# Mutations in a minibinder against an HTH cro/C1-type protein

The target is an HTH cro/C1-type domain-containing protein from Eubacteriales.

Target sequence: MTINQAFSIRVRAILKEKKMTQYRLEQATGLYHSTMTSILGAKTKASNFKSMALIIRALGYTVTDFFNDPVFDLDNLEIE

Starting binder sequence: SRRRRLRRLRRLLRRARRLLDELKARYAGDPDSAEVLRIADEFQDMIDDFLDREDFDDETYARAKAAVWMAVAFYEGSEDGYFDDQ

In silico complex, binder last:
Amino acid sequence: MTINQAFSIRVRAILKEKKMTQYRLEQATGLYHSTMTSILGAKTKASNFKSMALIIRALGYTVTDFFNDPVFDLDNLEIE
Amino acid sequence: SRRRRLRRLRRLLRRARRLLDELKARYAGDPDSAEVLRIADEFQDMIDDFLDREDFDDETYARAKAAVWMAVAFYEGSEDGYFDDQ
Repeated sequence: MTINQAFSIRVRAILKEKKMTQYRLEQATGLYHSTMTSILGAKTKASNFKSMALIIRALGYTVTDFFNDPVFDLDNLEIE
Repeated sequence: SRRRRLRRLRRLLRRARRLLDELKARYAGDPDSAEVLRIADEFQDMIDDFLDREDFDDETYARAKAAVWMAVAFYEGSEDGYFDDQ
């Protein structure tokens, strides 16, 4: 799976667990609705580094804790 | 096995380091890209520190895994010409 797909899966799982809306995440990060929708849909090259960092922080995670999840098993990482 | 997992981690750390070399070469000599180059250097330093380790406890493995994913995300975001807009 791609990093965009893995990121989307993890973020959506955290939002569900916290009962947090996409709107609240947009407010906490300052990201446009269209940007967040693209990130959560894993549909574009929408995620850049800063957007990912803003989301991770807004969800209350350290980088290490965010990536400490089965979806980020290194066997799932697609790179050339 | 634990040994196989560590070999894969080390291989991916080295791969991520090479992607950051490519990124730095792409932006070399571009004064407007100083921040991109600085961040790439920081990731490579972190990767080098991990590669110097002979073994990993669970916490160190998790940190190295996060470093691989974040370095790849940084490379892919920079390759597209996208930087965060505030």

All structures and outcomes here are computed predictions, not laboratory measurements.

## The first and third binder helices

Trial 1 makes L9M and F74M in the starting binder, whose L9 touches target L74 and whose F74 touches target F49. This variant is predicted to bind far more loosely. It cannot be placed reliably on the target, so contacts offer no explanation.

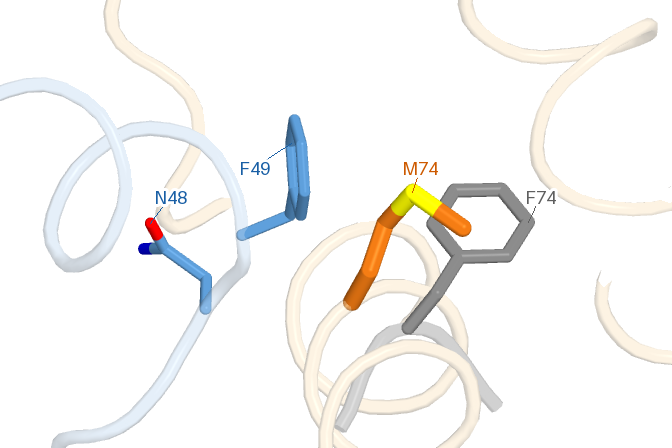
F74M beside target N48 and F49, with the old side chain gray, the new one orange and target residues blue. Only one of the repeated predictions is pictured each time, with dashes for its possible hydrogen bonds; the description keeps to bonds found in a majority of the models.

Trial 2 combines L9F, L12M, E76D and D84Y. Both leucines touch target L74, L12 also meets target I79, and the acidic residues only graze the target. Predicted binding falls far below that of the start, still the current lead. F9 keeps its partner, M12 trades target I79 for L77, and the binder shifts, perhaps because the new side chains crowd this patch.

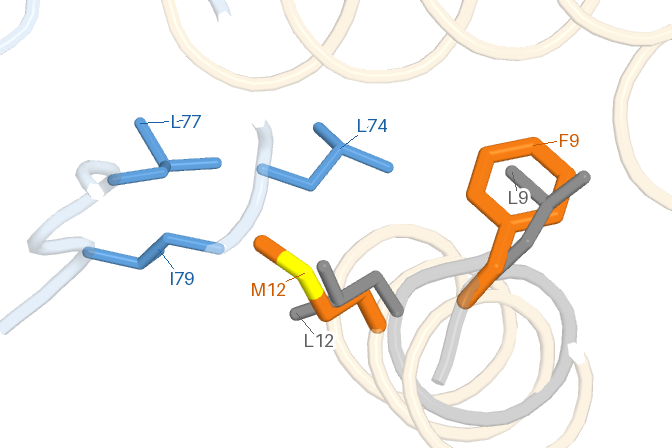
L12M and L9F with target L74, L77 and I79.

Trial 3 makes R15N, K65R and F83Y. Binder R15 touches target I79 and E80, K65 hydrogen-bonds to the target F67 backbone and lies against target F72 and L74, and F83 grazes target N48. With these mutations, predicted binding weakens. R65 and Y83 add hydrogen bonds, but N15 disengages and R65 leaves target F72, losses that may outweigh the gains.

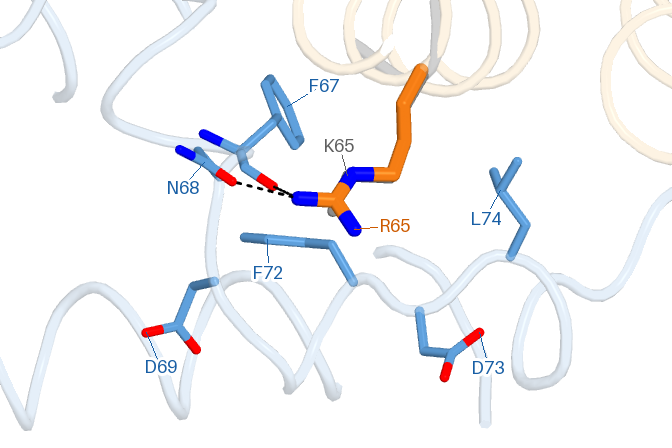
K65R with target F67, N68, F72 and L74.

Trial 4 pairs R15N with K65Q, replacing the same two basic residues. Introducing them greatly lowers predicted affinity. N15 again disengages, Q65 retains only target L74, and the binder moves. Losing the backbone bond that arginine preserves could explain the steeper fall than in trial 3, although F83Y is also absent.

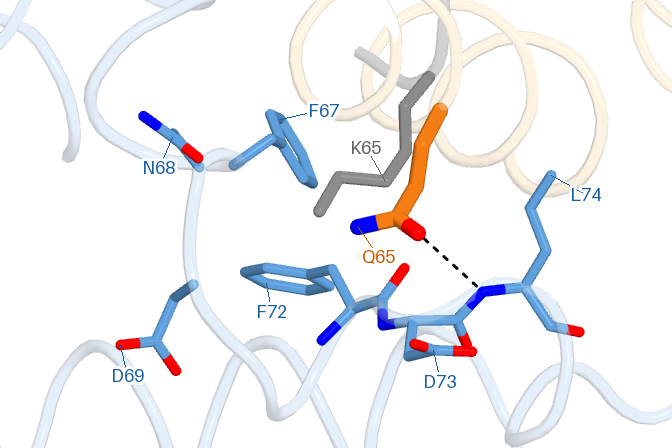
K65Q with target F67, F72 and L74.

Trial 5 makes L12A and W69Y. Binder L12 touches target L74 and I79, while W69 sits among target I3, A6, F67, F72, N76 and L77, bonding to the backbone of target F72. If both are made, the binder is expected to bind better, and this variant becomes the current lead.

Y69 keeps most of the hydrophobic partners, adds target L74 and hydrogen-bonds to the target D73 backbone. A12 still touches target L74, and binder K65 gains a bond to the target F72 backbone. Smaller side chains may let the helices settle more favorably, but neither mutation is tested alone.

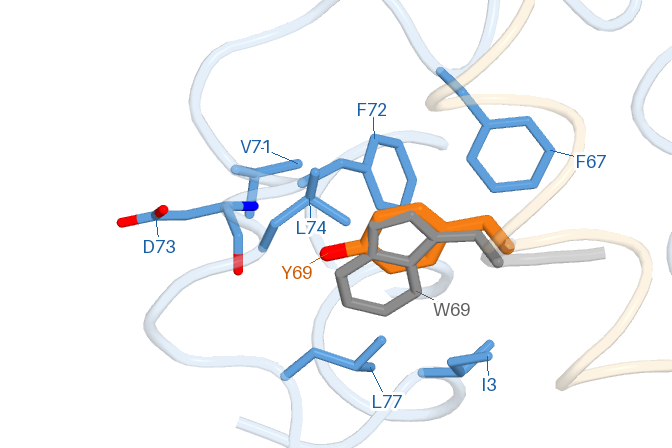
W69Y with target I3, F67, F72, D73, L74 and L77.

## The third helix across the target's hydrophobic face

Trial 6 combines A62V, K65F, F74L and S78D. Binder A62 touches target N68, K65 bonds to the backbone of target F67, D69 and F72, F74 meets target F49, and S78 grazes target S47. The variant's predicted grip is far looser than before. No dependable binding geometry emerges; one plausible cause is that phenylalanine cannot donate lysine's hydrogen bonds.

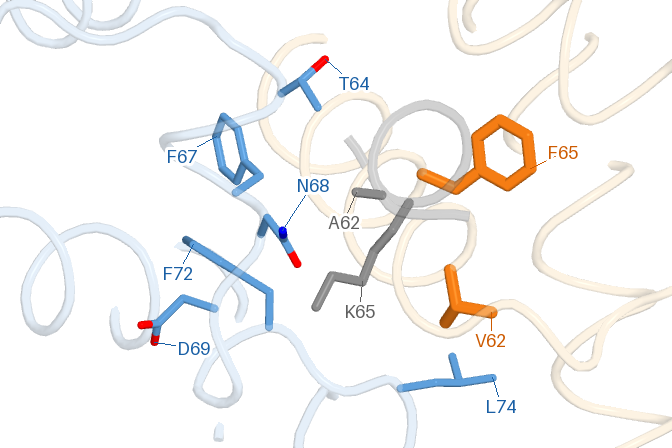
K65F and A62V with target F67, N68, D69 and F72.

Trial 7 makes V72L, Y82N and Q86E. Binder V72 touches target I3 and I79, while the two tail residues have no stable partner. This variant is predicted to bind much like the current lead and is not kept. L72 reaches the same partners, suggesting room for a slightly larger aliphatic side chain.

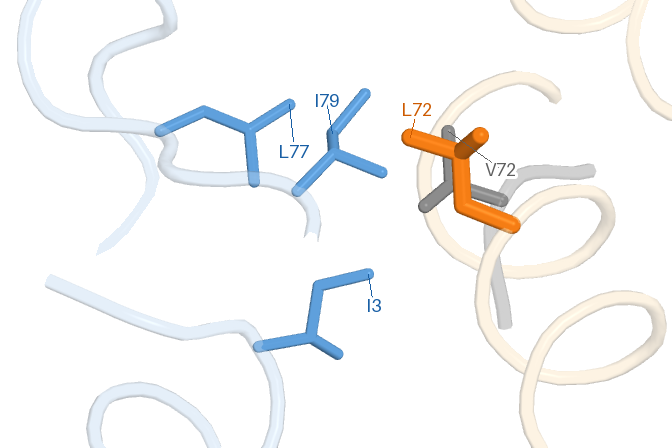
V72L with target I3, L77 and I79.

Trial 8 makes A66P, M70V and F83L. Binder A66 and M70 both touch target V63 and F67, M70 also reaches target F49, and F83 has no lasting contact. The variant's computed binding greatly underperforms the current lead. P66 keeps its partners, but V70 retains only target F49 and the binder repositions. Proline may distort the helix, and valine seems too short to span the patch.

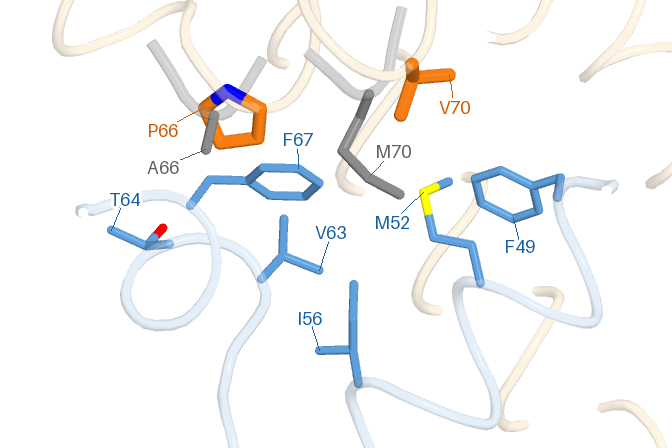
A66P and M70V with target F49, V63 and F67.

Trial 9 combines F43M, V68M, G77Y and F83H. Binder F43 touches target F49, V68 touches target L74, G77 grazes target S47, and F83 is unengaged. With these mutations, modelled binding weakens sharply. M43 keeps its partner, M68 switches to target I79, and Y77 meets target N48 and F49. The first binder helix loses contacts with target L74 and I79, possibly levered away by the added bulk.

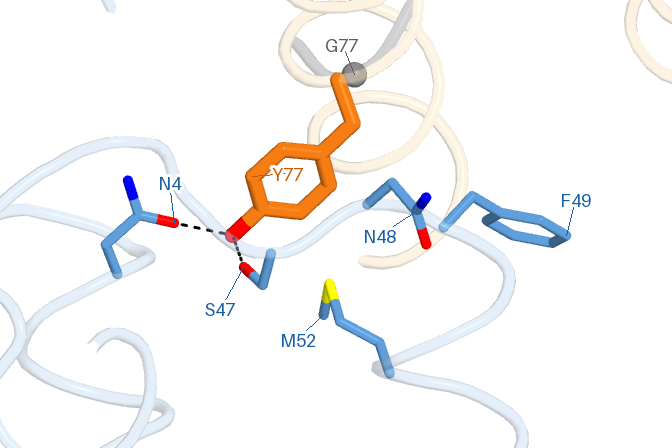
G77Y with target S47, N48 and F49.

Trial 10 makes R8L, D49R and G77S. Binder R8 forms a salt bridge with target D75, D49 has no stable partner, and G77 lies near target S47. Introducing these mutations raises predicted affinity, and all three join the current lead. The salt bridge disappears and R49 stays unengaged, but S77 hydrogen-bonds to the target F49 backbone. A small polar side chain plausibly suits this spot, though its contribution is not isolated.

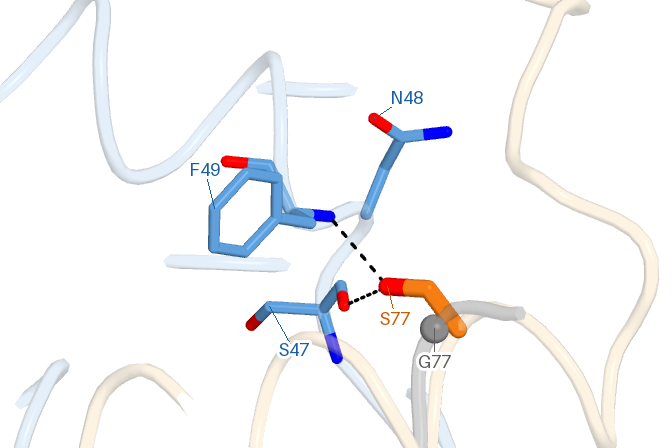
G77S with target S47, N48 and F49.

Trial 11 makes Y69R and Q86N. Binder Y69 rests among target I3, F67, F72, L74 and L77, while Q86 has no lasting contact. If these are made, the binder is expected to bind far worse. It adopts a different orientation, with R69 against target I79 and N86 unengaged. The hydrophobic pocket probably disfavors a buried charge.

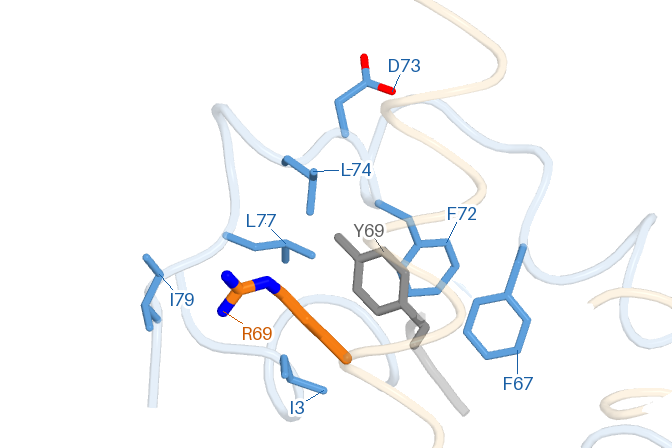
Y69R with target I3, F67, F72, L74, L77 and I79.

Trial 12 combines K65R, M70L, E76T and D84E. Binder K65 bonds to the backbone of target F67 and F72, M70 spans target F49, V63 and F67, E76 bonds to the target E80 backbone, and D84 is unengaged. The variant's modelled grip is much looser. L70 keeps its partners and E84 grazes the target, but R65 exchanges its bond to target F72 for one to N68, and T76 disengages. These changes, with lost first-helix contacts, may account for the drop.

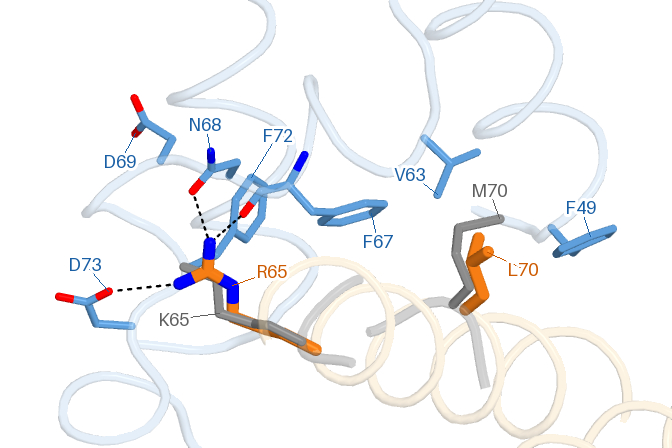
K65R and M70L with target F49, V63, F67, N68 and F72.

## The target's K45–N48 loop and the central pocket

Trial 13 makes K65T, M70V, F74I and S77Q. Binder K65 bonds to the backbone of target F67 and F72, while M70, F74 and S77 all engage target F49. This variant is predicted to bind far more loosely. In a shifted complex, T65 only brushes the target, V70 and I74 touch just target F49, and Q77 rests on target N48 without serine's backbone bond. Lost hydrogen bonds and reduced hydrophobic reach probably both contribute.

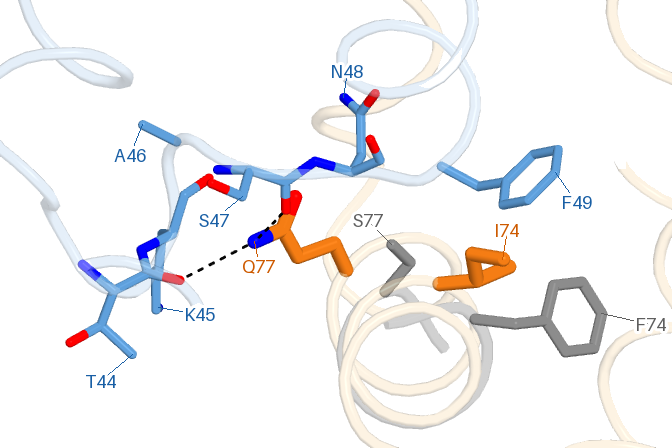
S77Q and F74I with target S47, N48 and F49.

Trial 14 combines E79L, D80H, Y82N and D85N. Binder D80 grazes target K45 and A46, Y82 touches target N48, and the others have no stable partner. The variant's predicted binding outperforms the current lead, which it replaces. H80 touches target A46 and bonds to the target E80 backbone, while binder E76 gains hydrogen bonds to target S47. L79, N82 and N85 are unengaged. The new polar network may help, as may removing negative charge near the target's acidic end.

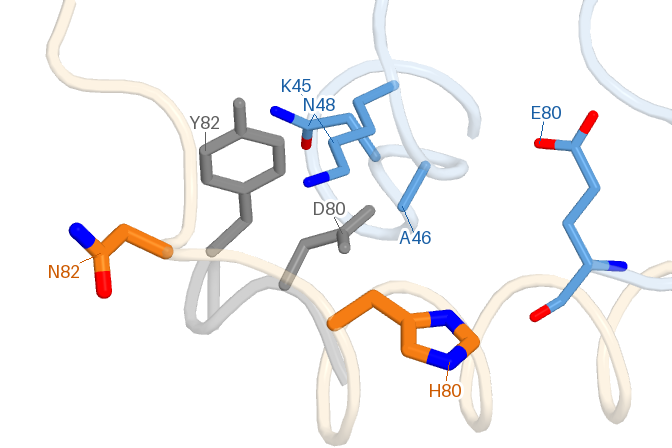
D80H and Y82N with target K45, A46, N48 and E80.

Trial 15 makes V36I, Q44L, Y69W and S77G. Binder V36 and Q44 lack stable target contacts, Y69 fills the pocket and bonds to the target D73 backbone, and S77 bonds to the backbone of target S47 and F49. With these mutations, predicted binding weakens greatly. W69 bonds to target F72 instead, G77 loses serine's bonds, and I36 and L44 remain unengaged. The two reversions are therefore the likelier causes.

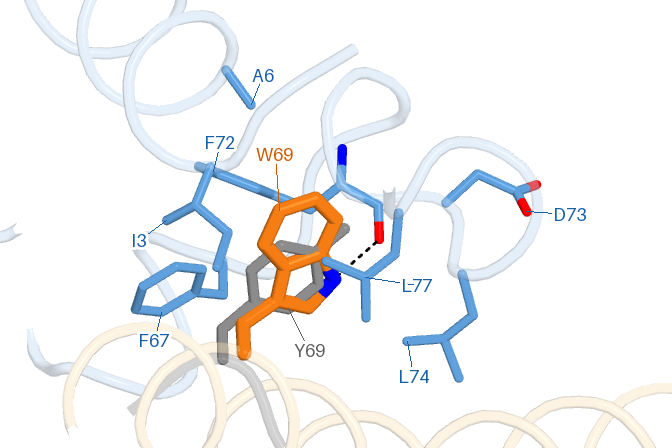
Y69W with target I3, A6, F67, F72, D73 and L74.

Trial 16 makes D55P, T60V and Y69W. Of the original residues, only Y69 steadily engages the target, in the same pocket. Introducing these mutations lowers computed affinity. P55 and V60 gain no partners, and W69 again lacks tyrosine's contacts with target D73 and L74. The milder loss than in trial 15 is consistent with a benefit from S77, although the accompanying mutations differ.

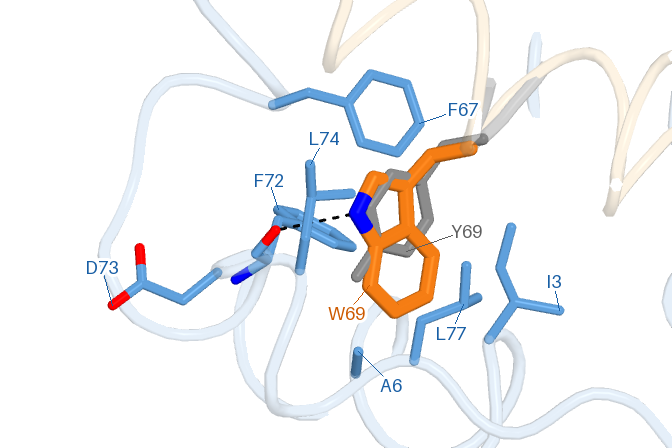
Y69W with target F67, F72, D73, L74 and L77.

## The whole interface

The best design comes from trial 14 and is predicted to bind far better than the start, with a confidently modelled interface. It carries R8L, L12A, D49R, W69Y, G77S, E79L, D80H, Y82N and D85N.

Final binder sequence: SRRRRLRLLRRALRRARRLLDELKARYAGDPDSAEVLRIADEFQDMIDRFLDREDFDDETYARAKAAVYMAVAFYESSLHGNFDNQ

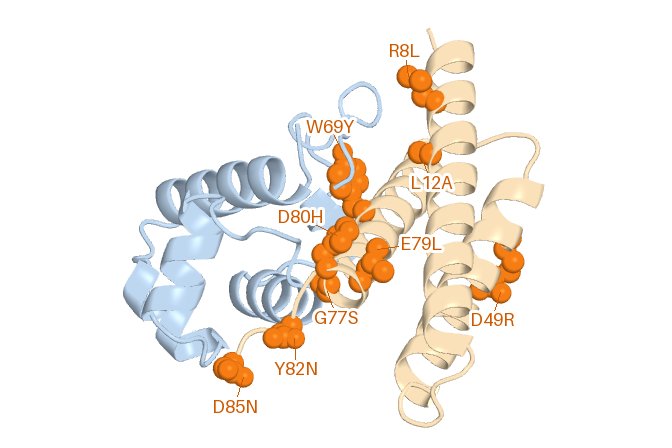
The final complex, with the target pale blue, the binder pale orange and side chains that differ from the start as orange spheres.

The predictions favor a third helix that covers the target's hydrophobic face and hydrogen-bonds to the backbone around it. Because mutations always come in groups, preferences at single positions are inferences. At the center, binder position 69 favors tyrosine, which fits among target I3, F67, F72, L74 and L77 while bonding to target D73. Position 65 favors lysine for its backbone bonds, 70 favors methionine spanning target F49, V63 and F67, and 43 and 74 favor phenylalanine against target F49.

At the edges, the predictions favor a small residue at binder position 12, serine at 77, and the hydrogen bonds of E76 and H80. Position 72 accepts valine or leucine, and the salt bridge at 8 appears dispensable. They disfavor designs that replace K65, put arginine or tryptophan at 69, shorten M70, place proline at 66 or add a large side chain at 77.